Side-chain swaps in a minibinder for bacterial Ap4A hydrolase

The surface this binder covered on bacterial diadenosine tetraphosphate (Ap4A) hydrolase was a patch of loops and short helical stretches, largely hydrophobic, with exposed backbone groups and several charged side chains around it. The binder, 72 residues long, laid two helices across that patch. All structures and outcomes here were computed, so each statement about binding is a prediction from a modelled interface, with no measurement behind it.

Target sequence: MNDRPLWAPWRIAYIRGPKAGECIFCTKPASADDRANYLLQRGDHCFVLLNAYPYAPGHLMVAPYRHIGDFERLHDDEALELVQLTQRAIRALKVAFRPDGFNVGLNLGKVAGAGFGDHLHLHVVPRWEGDNNFMPVIADTRVINQSLEAAYAELAAAWPREEAGSGAQRETSRAESAPASD

Starting binder: NHIIRRKLKEAQEMAAALYAELSALAAEVLEKERTGSASKEEIEALKNQIWSLMYEQMLYFRDIKYYKDLLQ

In silico complex, binder last:
């Protein structure tokens, strides 16, 4: 049982993210270069990216495209896809890194430690039995080394093949296989 | 399975060796932050080194999980 709460207020030091006013959740999906921005999947309403300020190796985030901080005001399709992409992220992490467990959750508002509290994002943090909690030491640090690129490559290779949305490269539904269904 | 148990033990030993290295670097960062004895750039470099070792250690944790599953 993981007995450490994911984003309790008393854990502020480890959950700092990118600064407000420079919303990476708006700008990264607007860019065409998914690999450079560590986007792993684009859904219709939400997307998944690797966190460059990670709590642990393989730390992912899932966010809506729309700039909104209020979780309770998500549209139904956004809320559904947020959960679906989180499920997919967990499957990819299991294949790529074999974690023993996960911390999954959101920080809503600045008092909860959200670095971009105006644009909500759901954290998926893989955990291993015996892993070390060095997060208080490395918090707020942009990772700029090859290990982040290696993590991205492993996750991209392990990412489930599409049966429900696949980012900006989402093909028009060949799974429907009806050429007349324009 | 003697070979799988040996590989499991080796991965556990590597993860433990990395823990010792990580602990030493973490202590260095905390001391330098407490005393103000290092530039922000030096501290960020040390934190990136910690990250790289955490990633490397995770690969051994992945191996450990794999070998434990095979021994079930």
């Amino acid at each position: 049982m993981n007995d450490r709460p994911l984003w309790a207020p008393w854990r502020i030091a480890y959950i700092r993210g990118p600064k407000a006013g420079e919303c990476i959740f708006c700008t990264k999906p607007a860019s065409a270069d998914d690999r450079a921005n560590y986007l792993l999947q684009r859904g219709d309403h939400c997307f998944v990216l690797l966190n460059a300020y990670p709590y642990a190796p393989g730390h992912l985030m899932v966010a809506p495209y729309r700039h909104i901080g209020d979780f309770e005001r998500l549209h139904d399709d956004e809320a559904l896809e947020l959960v679906q992409l989180t499920q997919r992220a967990i499957r990819a992490l299991k294949v790529a890194f074999r974690p023993d467990g996960f911390n999954v959750g959101l920080n809503l508002g600045k008092v909860a430690g959200a670095g971009f509290g105006d644009h909500l994002h759901l954290h998926v943090v893989p955990r291993w039995e015996g892993d070390n909690n060095f997060m208080p030491v490395i918090a707020d640090t942009r990772v700029i080394n090859q290990s982040l690129e290696a993590a991205y490559a492993e996750l991209a290779a392990a990412w489930p093949r599409e049966e429900a949305g696949s980012g900006a490269q989402r093909e028009t539904s060949r799974a429907e296989s009806a050429p007349a269904s324009d | 399975n003697h070979i799988i148990r040996r590989k499991l033990k080796e991965a556990q030993e590597m993860a433990a060796a990395l823990y010792a290295e990580l602990s030493a670097l973490a202590a260095e960062v905390l001391e330098k932050e407490r005393t103000g004895s290092a530039s922000k750039e030096e501290i960020e470099a040390l934190k990136n080194q910690i990250w790289s070792l955490m990633y490397e250690q995770m690969l051994y944790f992945r191996d450990i999980k794999y070998y434990k599953d095979l021994l079930q």

The binder's first helix rested mainly on target Phe134 and Val137, while its second ran from the target's Thr141 to Asn145 loop, past Pro57, to Arg98. A script chose the swaps, and each variant was compared with the baseline, meaning the best design up to that point.

1. With Trp51Tyr, predicted binding improved. On the binder's second helix, the tryptophan had lain against target Pro54, Ala56, Pro57, Ile138 and Val143 and hydrogen-bonded to Ser147. Tyrosine kept the prolines and Val143, rested against Ser147 and reached Leu148, while binder Ser52 took over the hydrogen bond to Ser147. The smaller ring may simply have fitted this hollow better. This variant became the baseline.

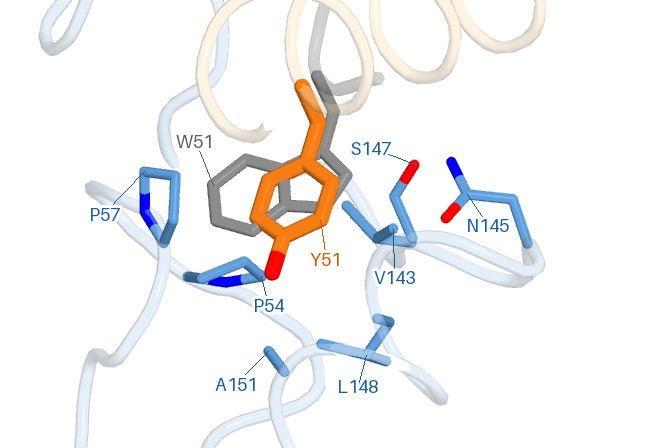
Trp51Tyr, with the old side chain gray, the new one orange and target residues, including Pro54, Pro57, Val143, Ser147 and Leu148, blue. In every panel, a dashed line is a polar contact in that particular model; the text counts only contacts that most of the models share.

2. The predicted effect of Asn48Phe/Tyr55Asn/Arg62Glu/Tyr66Glu on affinity was severely detrimental. The variant could not be placed reliably on the target, so only the old contacts offered clues. Binder Asn48 had hydrogen-bonded to the backbone of target Arg142 and Ile144, which a phenylalanine side chain cannot do, and binder Tyr55 had covered target Pro57, Phe97 and Ala151. Glu62 would also have put a negative charge by target Glu154, formerly the arginine's salt-bridge partner. Any of these could have contributed, and no swap was kept.

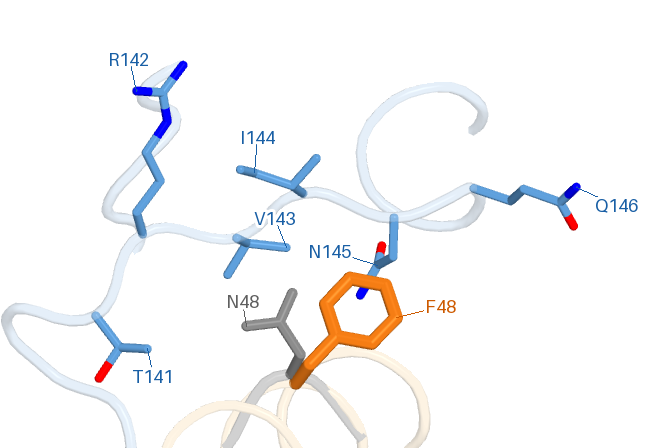
Asn48Phe, with the variant laid onto the earlier design's pose, beside target Thr141 through Gln146.

3. Carrying Leu22His/Glu44Arg/Tyr51Met/Phe61His, the binder was predicted to attach far less firmly. Met51 touched target Pro57, Ile138 and Val143 but gave up the tyrosine's contacts with Pro54, Ser147 and Leu148. His22 put a more polar group on target Phe134, Arg44 stayed at the fringe, and His61 added a hydrogen bond to target Asp100. Binder Asn48 and Ser52 also lost hydrogen bonds to target Asn145. Poorer filling around position 51 was a plausible cause, though not an isolated one, and the baseline stood.

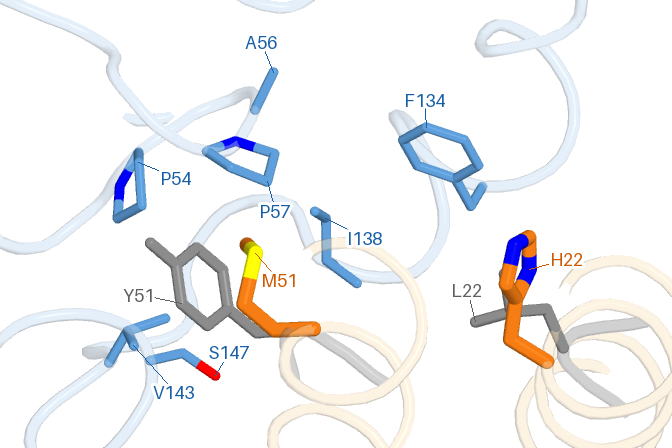
Tyr51Met and Leu22His, with target Pro54, Pro57, Phe134, Ile138 and Val143.

4. With Lys7Glu/Ala20Lys/Tyr51Leu/Ser52Asp, modelled binding weakened. Binder positions 7 and 20 had no lasting contact with the target before or after, and Asp52 preserved the serine's hydrogen bonds to target Asn145 and Ser147. The clearest change was at binder Leu51, which leaned toward target Ile138 and Thr141 and left Pro54, Pro57 and Leu148. That made the missing ring a reasonable suspect. The swaps were dropped.

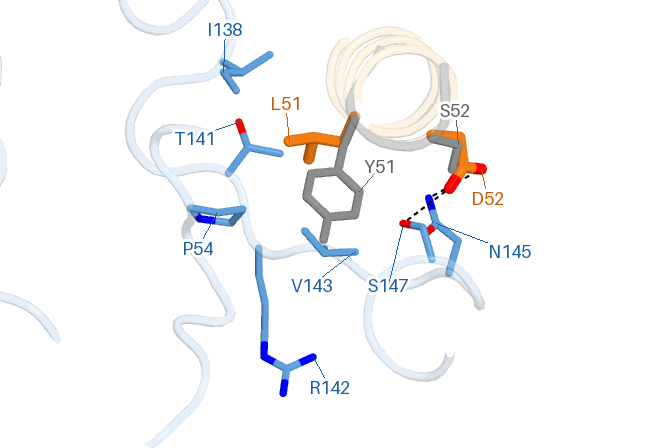
Tyr51Leu and Ser52Asp, with target Pro54, Ile138, Thr141, Val143, Asn145 and Ser147.

5. For Met58Asp, the computed effect on affinity was strongly detrimental. The methionine, on the second helix, had nestled against the aromatic rings of target Phe97 and Trp128. No dependable bound arrangement emerged with aspartate. A likely explanation was the cost of stripping water from a short, charged side chain in a hydrophobic spot with nothing to balance its charge. Met58 stayed.

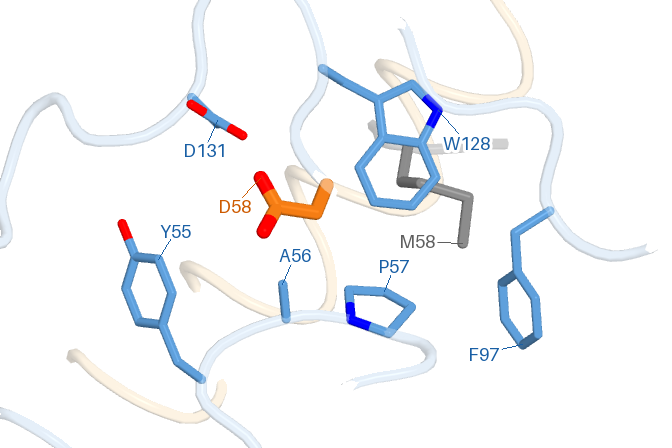
Met58Asp, with target Pro57, Phe97, Trp128 and Asp131.

6. Carrying Met54Gln, the binder was expected to attach about as firmly as before. The methionine had touched target Pro57, Phe134 and Ile138. Glutamine kept Pro57, met Met135 and hydrogen-bonded to the backbone of target Tyr55, while the binder's first helix lost some contact with target Phe134 and Val137. The polar gain may have roughly paid for the lost packing, and the baseline was unchanged.

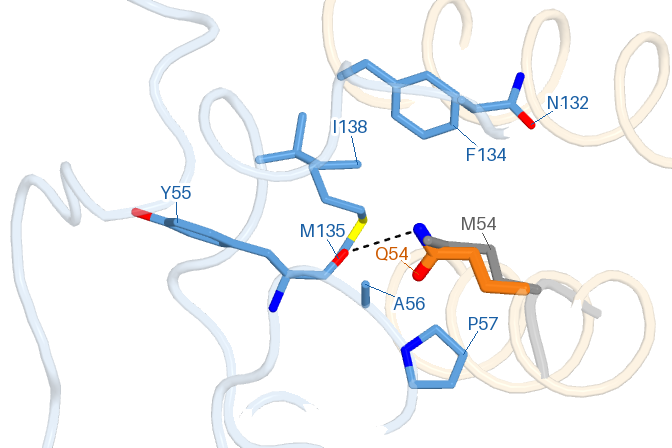
Met54Gln, with target Tyr55, Pro57, Phe134, Met135 and Ile138.

7. With Arg62Asn, predicted binding held about steady. Asparagine retained the hydrogen bond to the backbone of target Ala96 and the contact with Arg98, but lost Phe97 and the salt bridge to Glu154. Binder Lys65 meanwhile gained a hydrogen bond to the backbone of target Arg98. Perhaps the salt bridge was worth little, as is common near solvent, or the new bond offset it. Arg62 was retained.

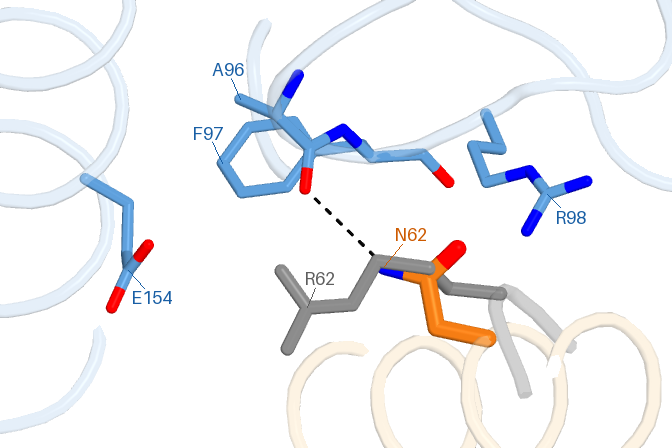
Arg62Asn, with target Ala96, Phe97, Arg98 and Glu154.

8. The effect of Val29Phe on predicted affinity was detrimental. Both side chains reached from the first helix to target Val137, so the larger ring found no new partner. Binder Ala26 came off Val137, and binder Asn48 lost its hold on target Arg142 and Val143, although binder Lys47 gained a hydrogen bond to target Thr141. The extra bulk may have nudged the helices out of position, and valine stayed.

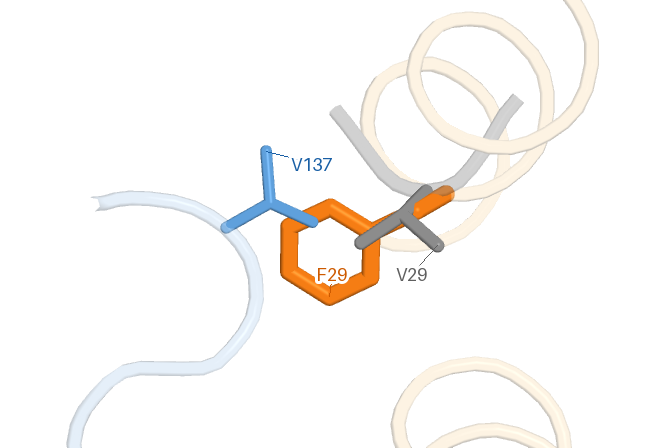
Val29Phe beside target Val137.

9. Carrying Phe61Asn, the binder was predicted to grip the target more firmly. The phenylalanine had leaned on target Trp128, whereas asparagine only grazed it, so the local contacts did not explain the gain. Elsewhere, binder Leu30 and Met58 regained target Val137 and Pro57 respectively, and binder Lys65 hydrogen-bonded to the backbone of target Arg98, while binder Ala26 and Tyr66 lost some packing. Removing the ring possibly let the binder settle differently. Asn61 joined Tyr51 in the baseline.

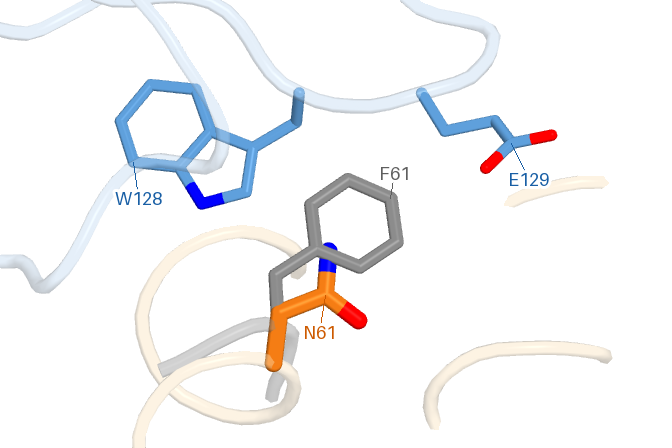
Phe61Asn, with target Trp128 and Glu129.

10. With Tyr19Glu/Lys47Gly/Ser52Asp/Lys65Leu, computed binding weakened sharply. Glu19 lost the tyrosine's hydrogen bond to target Asn133. Gly47 gave up nearly all of the lysine's contact with target Val137, Ile138 and Thr141, and glycine also tends to destabilize helices. Leu65 still touched target Arg98 but could neither bond to its backbone nor pair with Asp100. Asp52 again kept the serine's hydrogen bonds. With losses so widely spread, no single swap could be blamed, and none was kept.

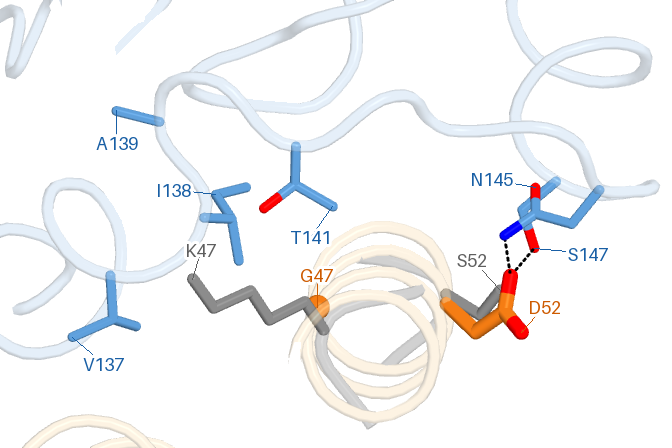
Lys47Gly and Ser52Asp, with target Val137, Ile138, Thr141, Asn145 and Ser147.

11. For Tyr51Leu alone, the modelled effect on affinity was detrimental. As in variant 4, leucine sat against target Ile138, Thr141 and Val143 and abandoned Pro54, Pro57, Ser147 and Leu148. Binder Lys47 also lost its hydrogen bond to the backbone of target Val137. Hydrophobicity was apparently not enough here, and the site seemed to reward the reach and flat face of tyrosine, which remained.

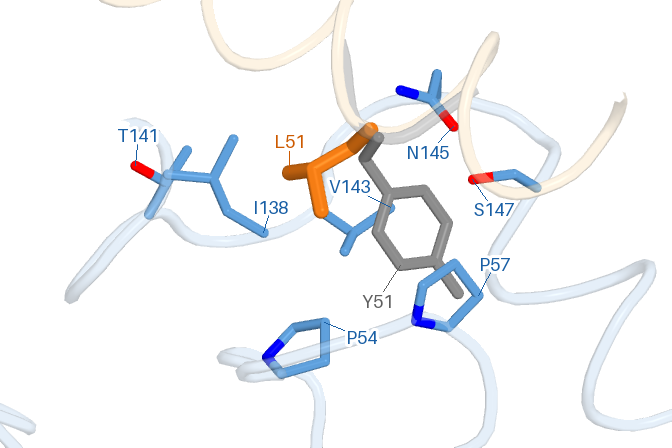
Tyr51Leu, with target Pro54, Pro57, Ile138, Thr141, Val143 and Ser147.

12. Carrying Glu44Gln, the binder was expected to attach with roughly equal firmness. Near the start of the second helix, the glutamate had only brushed target Thr141. Glutamine, whose amide can donate a hydrogen bond, formed one with the backbone of target Arg142. At the rim, such a bond probably just replaced one to water. The swap was not carried forward.

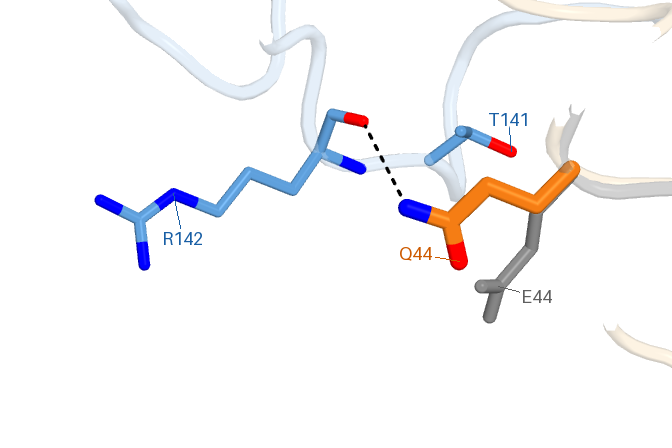
Glu44Gln, with target Thr141 and Arg142.

13. With Leu59Val, predicted binding stayed about level. The leucine had reached from the second helix to target Phe97, and the shorter valine made no consistent contact with the target. That contact therefore seemed dispensable, perhaps because binder Tyr55 and Met58 already covered the same ring. The baseline kept Leu59.

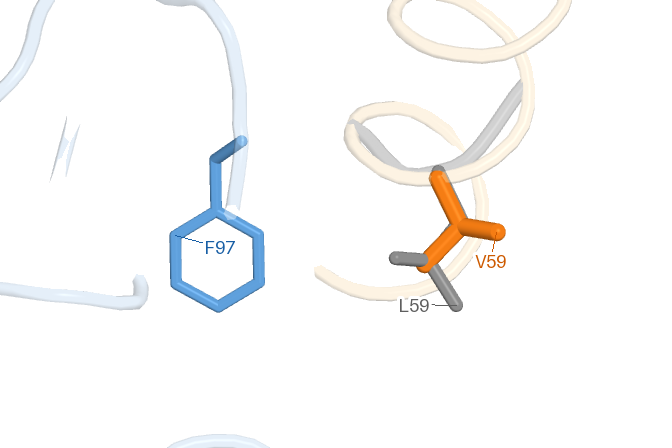
Leu59Val beside target Phe97.

14. The expected effect of Asn48Asp/Tyr51Trp/Leu59Tyr/Tyr66Ile on affinity was detrimental. Asp48, lacking the amide donor of asparagine, lost the hydrogen bonds to the backbone of target Arg142 and Ile144. Trp51 made broad contact but missed target Ser147 and Leu148, and binder Ser52 lost its bonds to target Asn145 and Ser147. Tyr59 added contact with target Glu154, while Ile66 remained marginal. Disruption of the hydrogen bonds along the target loop plausibly outweighed any added packing, and the variant was set aside.

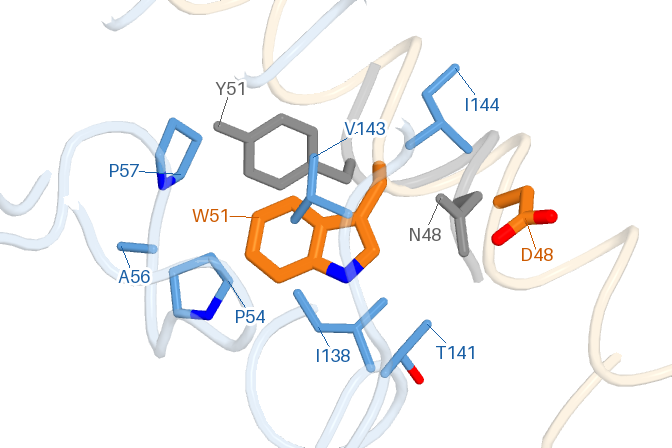
Tyr51Trp and Asn48Asp, with target Pro54, Pro57, Ile138, Val143 and Ile144.

15. Carrying Met58Gln, the binder was predicted to hold on about equally well. Glutamine lost target Phe97 but stayed against Pro57 and Trp128 and added a hydrogen bond to the Pro57 backbone. Set beside variant 5, this suggested that the site tolerated a neutral polar group of about methionine's length, and that aspartate's trouble lay in its charge, its shortness or both. Methionine was kept.

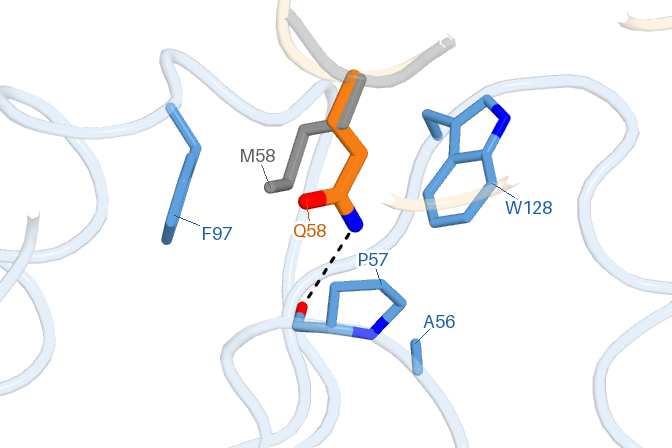
Met58Gln, with target Ala56, Pro57, Phe97 and Trp128.

16. With Ala15Tyr/Ser23Asn/Gln57Arg/Asp69Glu, modelled binding improved. Binder Ser23 and Gln57 had only skimmed target Phe134. Their longer replacements found polar partners, Asn23 hydrogen-bonding to target Asn133 and Arg57 to the backbone of target Glu129. Tyr15 scarcely reached Glu129, and Glu69 continued the aspartate's salt bridge with target Arg98. The new bonds may have outweighed contacts lost by binder Lys47, Met54 and Met58, but no swap was tested alone. All four entered the baseline.

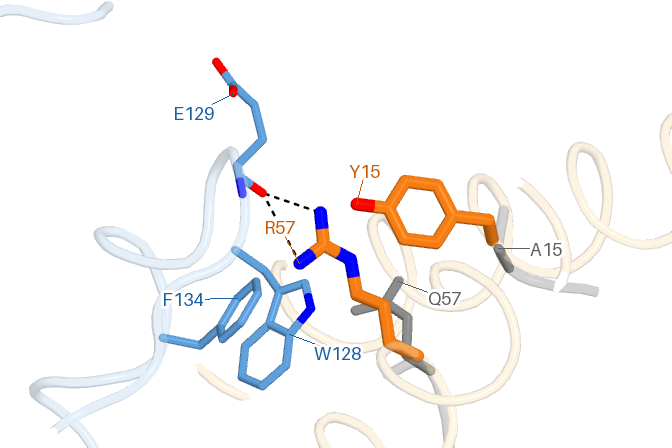
Gln57Arg and Ala15Tyr, with target Trp128, Glu129 and Phe134.

17. For Leu22Lys, the predicted effect on affinity was detrimental. Lysine still lay against target Phe134, as leucine had, but its first-helix neighbors Tyr19 and Asn23 both lost their hydrogen bonds to target Asn133. A flexible, charged side chain probably suited this aromatic surface less well and unsettled the nearby contacts. Leu22 stayed.

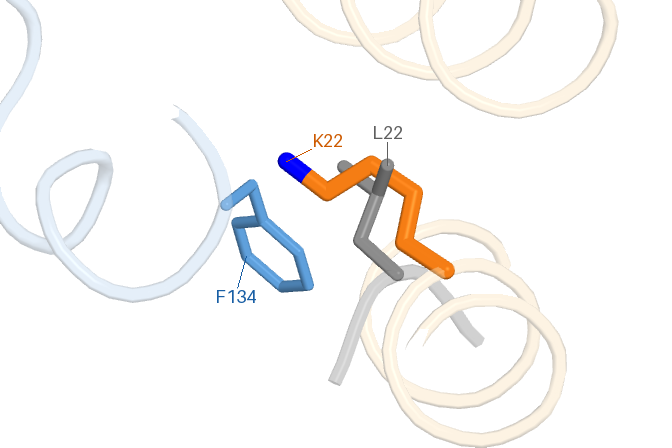
Leu22Lys beside target Phe134.

The best design overall was variant 16, which carried Ala15Tyr/Ser23Asn/Trp51Tyr/Gln57Arg/Phe61Asn/Asp69Glu relative to the start. It was predicted to bind far better than the starting binder, and its interface was modelled with confidence.

Final binder: NHIIRRKLKEAQEMYAALYAELNALAAEVLEKERTGSASKEEIEALKNQIYSLMYERMLYNRDIKYYKELLQ

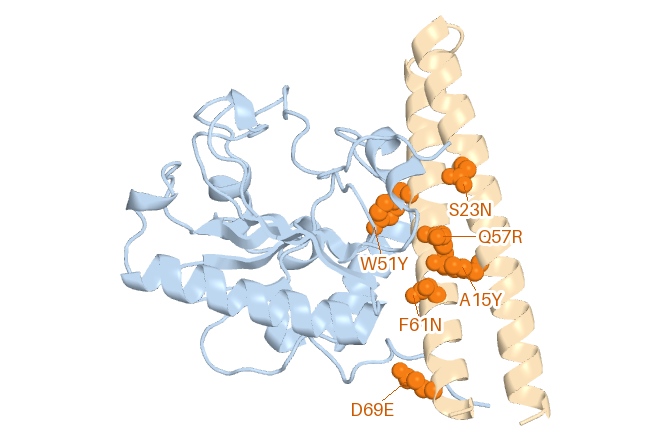
The whole final complex, with the target pale blue, the binder pale orange and the side chains that differ from the start as orange spheres.

Taken together, the predictions favored a tyrosine at binder position 51, spanning target Pro54, Pro57, Val143 and Leu148, over either tryptophan or leucine. Around it, the best design kept Asn48 and Ser52 for hydrogen bonds along target Arg142 to Ser147, and aromatic Tyr55 over target Phe97, although those positions were only ever changed in combination. Binder positions 54 and 58 suited long, neutral side chains, with methionine and glutamine about equal. On the first helix, the models preferred modest aliphatic residues, Leu22 on target Phe134 and Val29 on target Val137.

Toward the edges, the predictions favored asparagine over phenylalanine at binder position 61, and designs in which Tyr19, Asn23, Arg57 and Lys65 could bond to target Asn133, Glu129, Arg98 and Asp100, without establishing what each was worth. Binder positions 44, 59 and 62 tolerated the single swaps tried. The changes to avoid, by these predictions, were aspartate at 58, lysine at 22, a bulky ring at 29, and combinations that stripped away the side-chain contacts of binder Lys47 or Asn48.